Researcher: Which surface of the target does the binder cover?

Modeller: A mostly helical face of a YpoC-like domain-containing protein from Sporosarcina, where aromatic and aliphatic side chains lie among charged ones. The binder, an 88-residue minibinder, meets it with its first and fourth helices. All structures here are computed, as is every verdict on whether a mutation strengthens, weakens or preserves binding.

Researcher: The target sequence is MNRFSKDLLKPYFEPWDNVKEAIEQMYEENNPGKIEQMEQSIQQYIQLLEYGGTEINDLTGKNEYILLPLNGSERLEFIKKQIHSRYAFVQLSALFDETRKKAARLSVTH

The starting binder, our first baseline, is MSTEEKKEFLDEFFKILKKIADVIESDDSPEVVERRLEPLYKELIRVAEKYGQNELAEFVKTKIPTKEGAKEVYKIGYKAYKEVFAQV

A model of the two together, with the target as the first chain:
């Protein structure tokens, strides 16, 4: 199964890769457009997680996104709560990066 | 901490947490995990102490450099990160 291949994931990463520098500048300038852009990027990140699918976490008994990084649910919720802070952008950028690494690792082991 | 020191803490500390997360998520053997985690724990302790996060530093000192220990370190470290983050 090659669902985690770079080519198949490109549509899910490319929107973020194209806008992240502009979003960073919006935070630096305190541009009110930063919030809408971050909300759109969060939705794009969730679509990426949904594409990656879920599996049962043996410890919690709950379905969890395969591509969700360590502590990802708590981190994503915190980003939403602190969306006005530049550090919310830092955290979302980290989530995208970590998901990219996780997907690359999974693509090789499948 | 001053606002500037809080920002410095957030930047330095999170970079270390990301590296610890990479080890947790890796396919490395226990021996490689230990070798990667030891310097990261030391660096995390150093940064925690530098910015007055002494309870965190002492917590990290009690953890064995395994994936299980690293998950605990990451969870408590991220809690400390969020507390400082909320102040800036």
């Amino acid at each position: 199964m090659n669902r985690f291949s770079k080519d198949l994931l490109k549509p899910y990463f490319e929107p973020w890769d194209n806008v992240k520098e502009a979003i960073e500048q919006m935070y630096e300038e305190n541009n009110p457009g930063k919030i809408e852009q971050m909300e759109q990027s969060i939705q794009q990140y969730i679509q990426l997680l949904e594409y990656g699918g879920t599996e049962i976490n043996d410890l919690t008994g709950k379905n969890e996104y395969i591509l969700l990084p360590l502590n990802g649910s708590e981190r994503l919720e915190f980003i939403k709560k602190q969306i006005h802070s530049r550090y919310a952008f830092v955290q979302l950028s980290a989530l995208f990066d970590e998901t990219r690494k996780k997907a690359a690792r999974l693509s090789v082991t499948h | 901490m001053s606002t500037e020191e809080k920002k410095e803490f957030l930047d330095e500390f999170f970079k270390i947490l990301k590296k610890i997360a990479d080890v947790i998520e890796s396919d490395d053997s226990p021996e490689v995990v230990e070798r990667r985690l030891e310097p990261l724990y030391k660096e995390l302790i150093r940064v925690a102490e530098k910015y007055g996060q002494n309870e965190l530093a002492e917590f990290v000192k009690t953890k064995i450099p395994t994936k299980e220990g690293a998950k605990e370190v990451y969870k408590i470290g991220y809690k400390a990160y969020k507390e400082v983050f909320a102040q800036v």

The binder's K7, in helix 1, rests against the target's Y87. Is binding lost with K to E at position 7?

Modeller: No, it's predicted to improve. E7 still lies against Y87 and adds a backbone hydrogen bond to it, while the binder's F14 gains contact with the target's V90. The binder's E25 also comes near the target's like-charged E98. Removing a positive charge near the target's R86 may help. This design becomes the baseline.

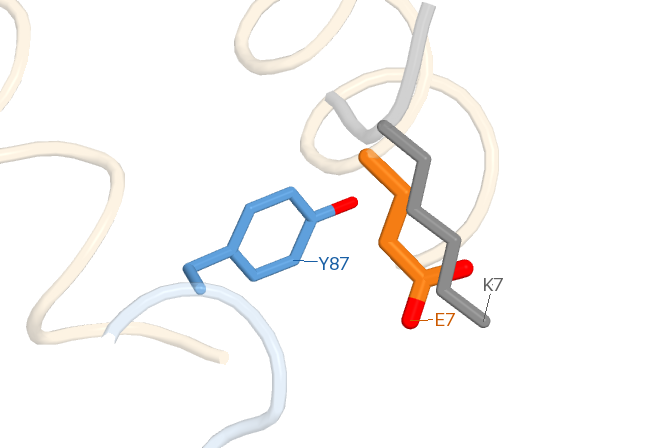
K to E at position 7 beside the target's Y87, with the old side chain gray, the new one orange and target residues blue. Here and below, any dashes link polar atoms that lie close in one sampled model; only those that persist from model to model count as bonds in the text.

Researcher: One turn along, the binder's L10 also touches Y87. What happens to affinity with L to F at position 10?

Modeller: Predicted affinity falls. No reliable bound arrangement emerges, so I can only infer that a rigid ring fits this space less well than leucine. L10 stays.

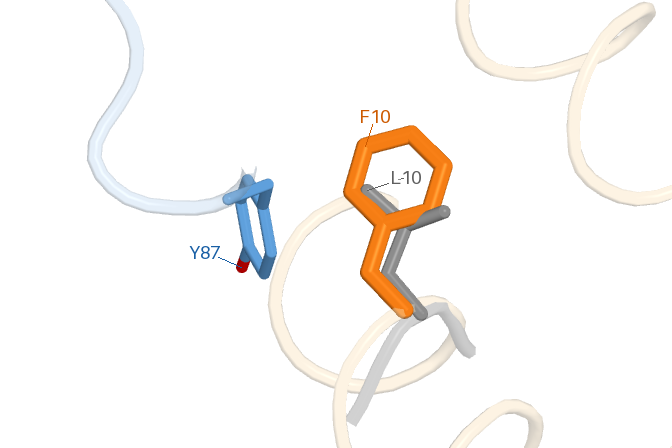
L to F at position 10, with the target's Y87.

Researcher: In helix 4, the binder's K82 forms a salt bridge with the target's E74 and lies against its F78. Is K to D at position 82 an upgrade?

Modeller: No, a predicted downgrade, and the binder's placement becomes uncertain. Aspartate would face E74 with a like charge and offer little nonpolar surface to F78. We keep K82.

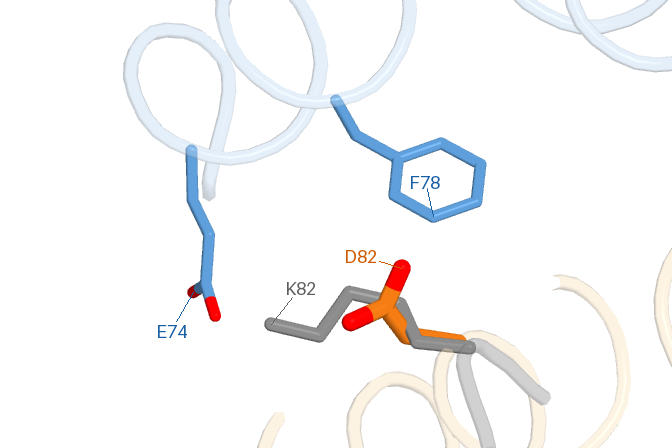
K to D at position 82, with the target's E74 and F78.

Researcher: The binder's L10 meets Y87, and its Y81, in helix 4, touches and hydrogen-bonds to the target's Q91. Is binding lost with L to M at position 10 plus Y to V at position 81?

Modeller: Yes, predicted binding declines sharply, with no dependable model of the complex. Valine lacks tyrosine's reach and hydroxyl, but methionine could also be responsible. Neither is kept.

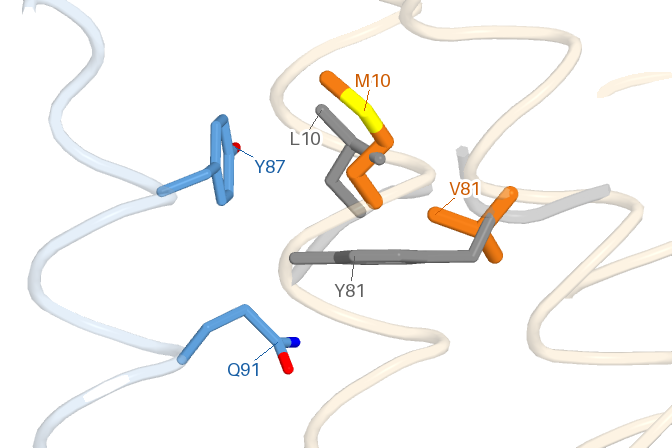
L to M at position 10 and Y to V at position 81, with the target's Y87 and Q91.

Researcher: The binder's F14, in helix 1, covers the target's V90, Q91 and A94, while its K82 meets E74 and F78. What happens to affinity with F to L at position 14 and K to H at position 82?

Modeller: It drops steeply in the prediction, and the binder finds no convincing placement. Leucine may underfill the patch, and histidine is shorter than lysine and mostly uncharged. Their effects can't be separated, and the baseline stands.

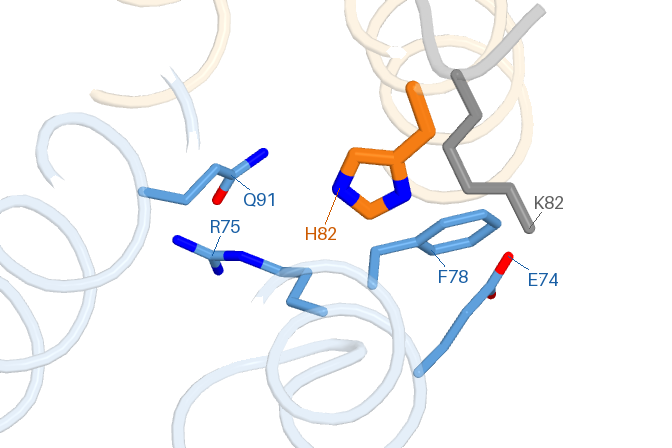
K to H at position 82, with the target's E74, R75, F78 and Q91.

Researcher: The binder's D11, in helix 1, makes a salt bridge with the target's R86 and a hydrogen bond with its Y87. Is D to Y at position 11 an upgrade?

Modeller: No, the prediction is a large downgrade, without a trustworthy structure. A bulky neutral ring can't replace the charge pairing, which suggests the carboxylate is an anchor. D11 remains.

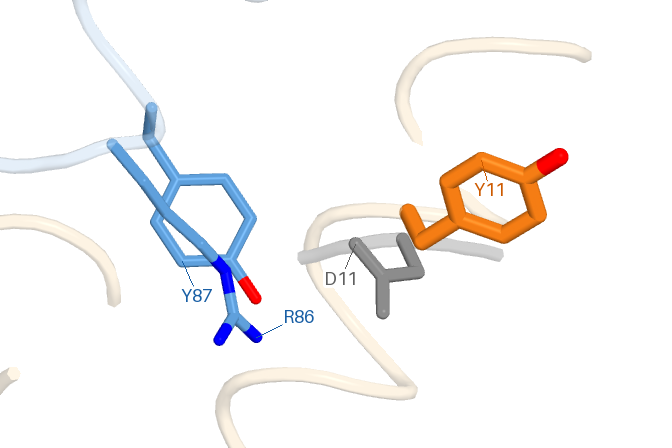
D to Y at position 11, with the target's R86 and Y87.

Researcher: Late in helix 1, the binder's E25 hydrogen-bonds to the backbone of the target's L70, has a backbone hydrogen bond with R105, and sits near E98. Is binding lost with E to D at position 25?

Modeller: No, it's predicted to be preserved. D25 keeps the R105 bond but loses both the L70 bond and the close approach to E98, so loss and relief may cancel. The baseline keeps E25.

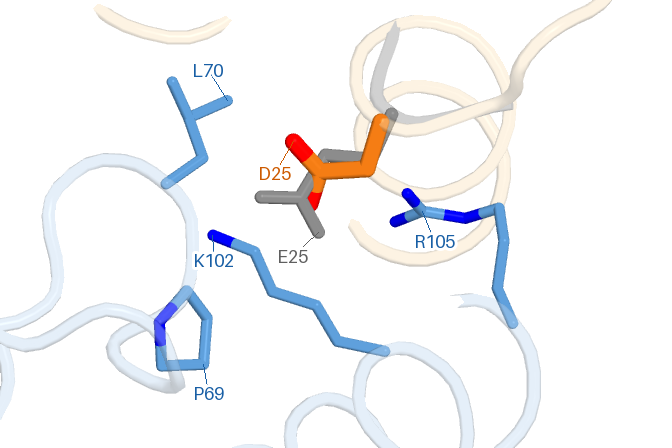
E to D at position 25, with the target's P69, L70, K102 and R105.

Researcher: Near the end of helix 4, the binder's F85 presses against the target's F78, Q82, S85 and Y87. What happens to affinity with F to G at position 85?

Modeller: Predicted affinity rises greatly. G85 only grazes the target's F78 and Q82, but the binder's Y81 now reaches that F78, and its K82 lies against E74. The binder also gives up contacts from F14 to V90, K18 to D97 and E25 to L70. Perhaps the ring was propping helix 4 away from a better fit. This is the new baseline.

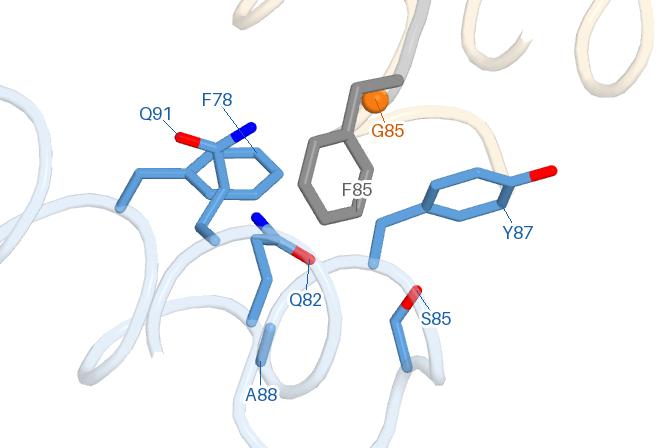
F to G at position 85, with the target's F78, Q82, S85, Y87, A88 and Q91.

Researcher: The binder's F14 now touches Q91 and A94, and its K82 still meets E74 and F78. Is F to Y at position 14 together with K to Y at position 82 an upgrade?

Modeller: No, a large computed downgrade. Y14 keeps Q91 but loses A94. Y82 touches E74 and F78 without the salt bridge, and the binder's Y81 slips off F78. Either hydroxyl might be awkward to bury, so I can't single one out. Both are dropped.

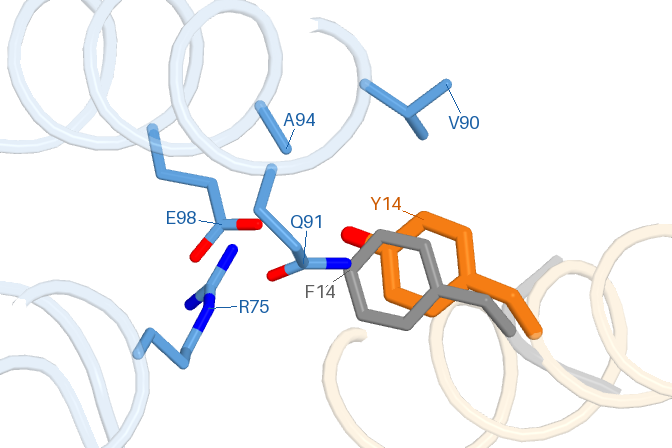
F to Y at position 14, with the target's R75, V90, Q91, A94 and E98.

Researcher: The binder's F14 sits on Q91 and A94, and its I24, also in helix 1, brushes the target's L70. Is binding lost with F to L at position 14 and I to F at position 24?

Modeller: Yes, modelled binding declines severely, and the arrangement is uncertain. Both designs containing L14 fare badly, hinting that the ring matters, but each carries another mutation, and F24 could be too bulky. The baseline is unchanged.

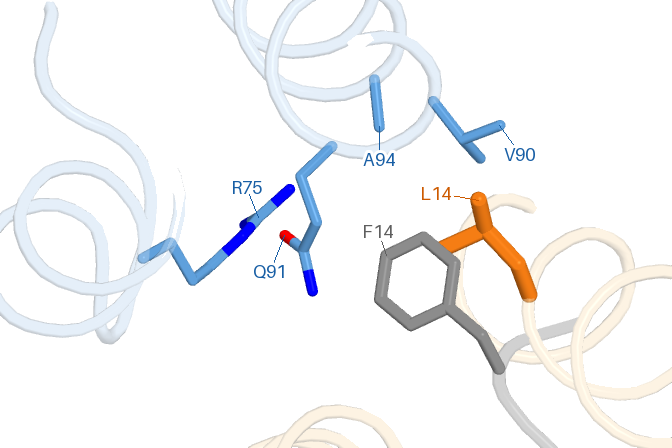
F to L at position 14, with the target's R75, V90, Q91 and A94.

Researcher: In helix 1, the binder's A21 scarcely reaches L70, while its K82 pairs with E74 and touches F78. What happens to affinity with A to L at position 21 and K to F at position 82?

Modeller: Affinity is expected to rise. L21 fits against the target's L70 and E98, and F82 spreads across its E74, R75 and F78. The binder's F14 trades Q91 for V90, its E25 settles against R105, and its Y78 leaves E74. Added nonpolar contact plausibly outweighs the lost salt bridge, though neither mutation can take sole credit. Both enter the baseline.

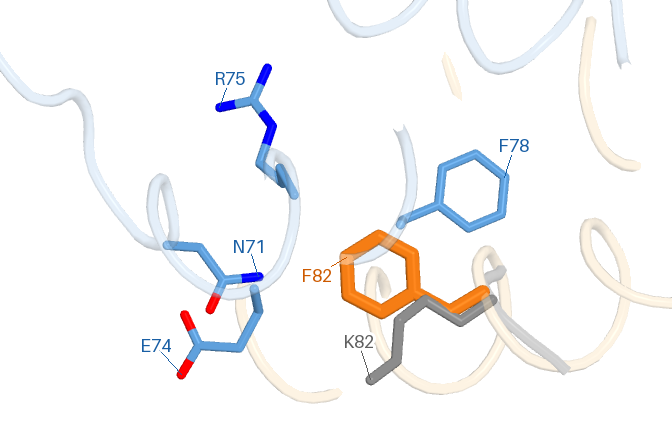
K to F at position 82, with the target's N71, E74, R75 and F78.

Researcher: The binder's L10 still rests on Y87. Is L to Y at position 10 an upgrade?

Modeller: No, a large predicted downgrade, with no credible placement. Together with the phenylalanine result, it suggests this spot has too little room for an aromatic ring. Leucine stays.

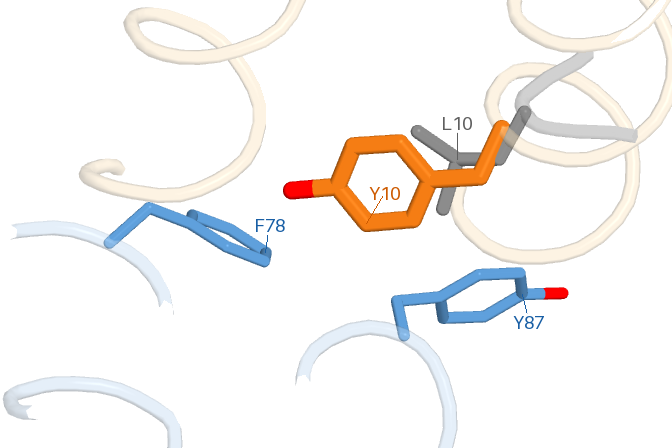
L to Y at position 10, with the target's F78 and Y87.

Researcher: The binder's K75, in helix 4, skims the target's L70 and N71. Is binding lost with K to R at position 75?

Modeller: No, the prediction has it preserved. The arginine just brushes N71. Keeping the charge at such a marginal contact probably changes little, and the baseline retains lysine.

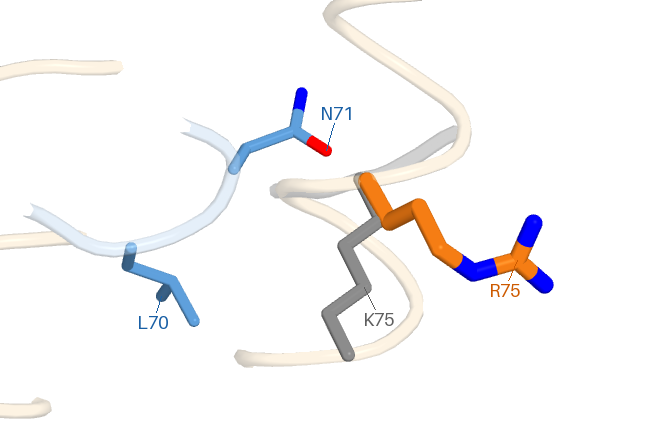
K to R at position 75, with the target's L70 and N71.

Researcher: The binder's Y81 lies against the target's F78 and Q91, hydrogen-bonding to the latter. What happens to affinity with Y to W at position 81?

Modeller: Computed affinity holds steady. W81 keeps both neighbours and reaches the target's Y87, but loses the hydrogen bond. The broader ring may compensate for that loss. We stay with Y81.

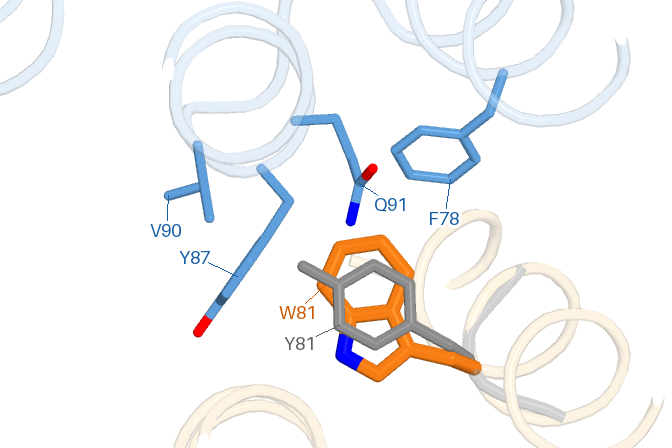
Y to W at position 81, with the target's F78, Y87, V90 and Q91.

Researcher: The binder's P39, in helix 2, has no lasting contact with the target. Is P to E at position 39 an upgrade?

Modeller: No, more of a sidegrade in the prediction. E39 makes no steady contact either, which is the likely explanation. It isn't carried forward.

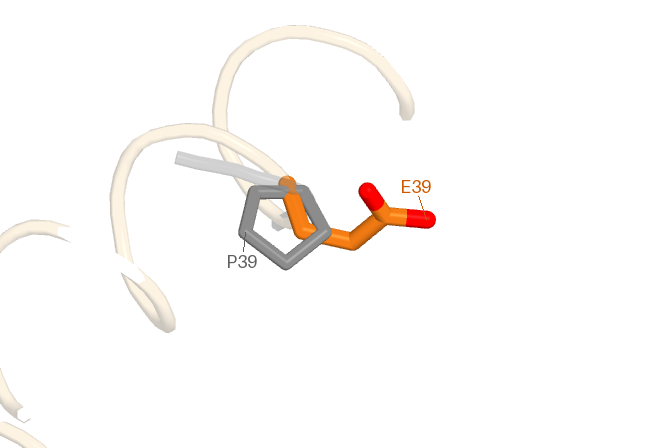
P to E at position 39, with no target residue close enough to be drawn.

Researcher: The binder's E7 touches Y87 and shares a backbone hydrogen bond with it. Is binding lost with E to Y at position 7?

Modeller: No, it's expected to be preserved. Y7 makes the same contacts, so a negative charge seems unnecessary. The earlier gain may owe more to removing lysine than to adding glutamate. E7 stays.

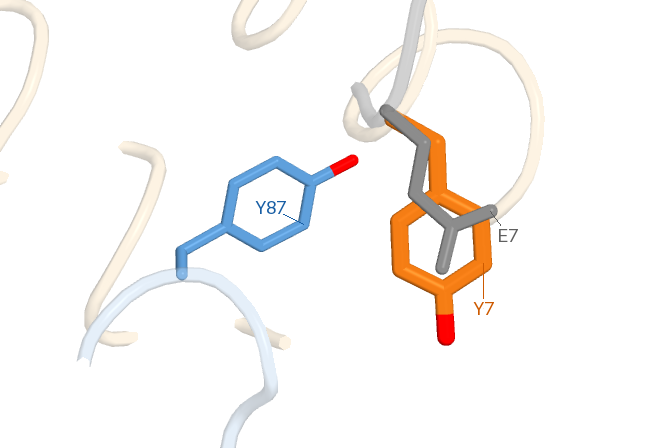
E to Y at position 7, with the target's Y87.

Researcher: The binder's L21 spans the target's L70 and E98. What happens to affinity with L to F at position 21?

Modeller: It falls in the prediction. F21 keeps E98 but loses L70, suggesting that branched leucine suits this gap better than a flat ring. L21 remains.

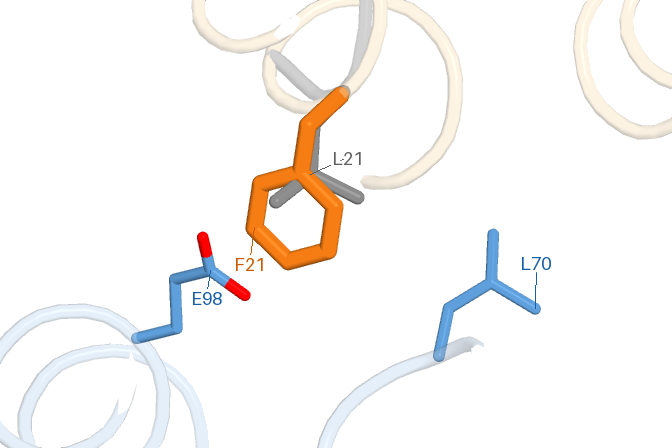
L to F at position 21, with the target's L70 and E98.

Researcher: The binder's E25 now lies against the target's R105 and forms a salt bridge with it. Is E to M at position 25 an upgrade?

Modeller: No, a predicted sidegrade. M25 hardly touches R105, so the salt bridge appears to add little, perhaps because it is exposed to water. The baseline keeps glutamate.

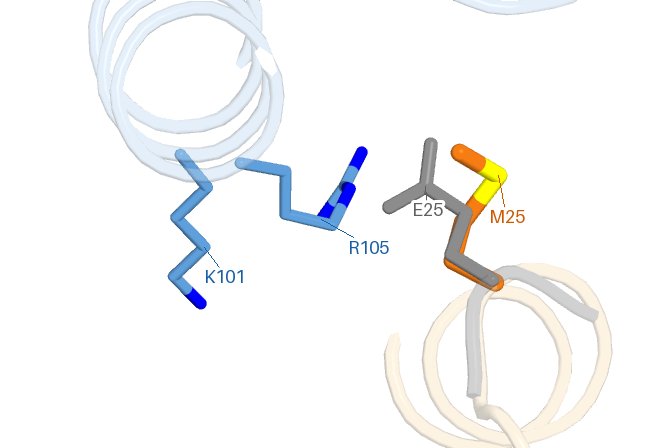
E to M at position 25, with the target's K101 and R105.

Researcher: The binder's F82 covers the target's E74, R75 and F78. Is binding lost with F to N at position 82?

Modeller: Yes, predicted binding declines steeply. N82 keeps F78 and gains a hydrogen bond to the target's Q91, but loses E74 and R75, and the binder's Y81 leaves F78. As with aspartate, a short polar side chain seems unable to cover this patch. F82 stays.

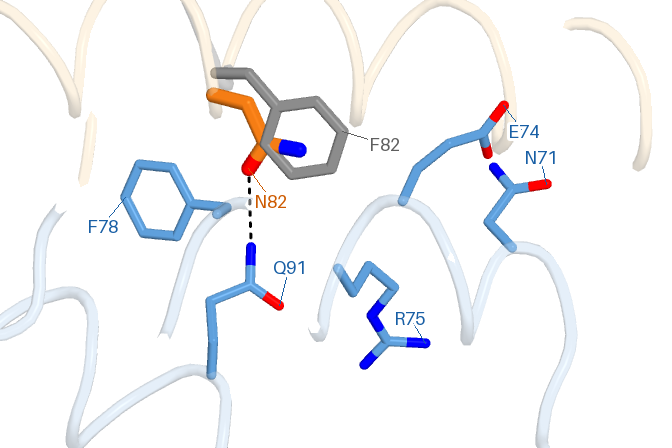
F to N at position 82, with the target's N71, E74, R75, F78 and Q91.

Researcher: Which design is best overall?

Modeller: The baseline carrying E7, L21, F82 and G85. It is predicted to bind far better than the start, with a confidently modelled interface.

Its sequence is MSTEEKEEFLDEFFKILKKILDVIESDDSPEVVERRLEPLYKELIRVAEKYGQNELAEFVKTKIPTKEGAKEVYKIGYKAYFEVGAQV

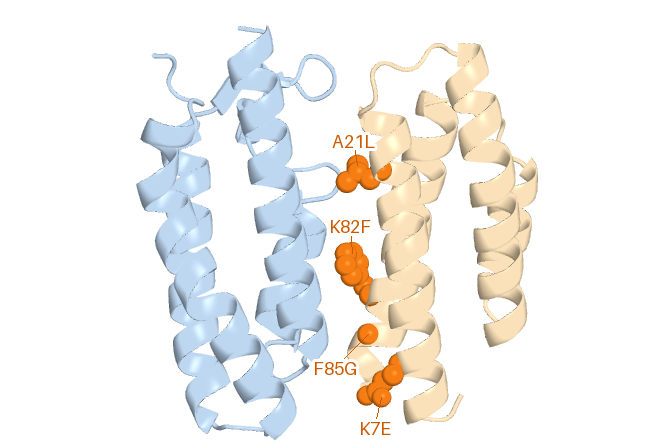
The whole final complex, with the target pale blue, the binder pale orange and side chains that differ from the start as orange spheres.

Researcher: What does this target want from a binder?

Modeller: On binder helix 1, the predictions favor leucine at 10 against the target's Y87, aspartate at 11 for R86 and Y87, and leucine at 21 between L70 and E98. Phenylalanine at 14 covers V90 and A94, though its replacements appear only alongside other mutations.

On helix 4, they favor a large aromatic at 81 against the target's F78 and Q91, phenylalanine at 82 across E74, R75 and F78, and glycine over phenylalanine at 85. The binder's unvaried Y74 and Y78 also line the interface, the first at L70, N71 and R75, the second at R75 and Q91.

Binder positions 25, 39 and 75 tolerate the mutations tried, and 7 takes glutamate or tyrosine, with lysine less favored. The predictions argue against aromatic rings at 10, 11 and 21, and against short polar side chains at 82.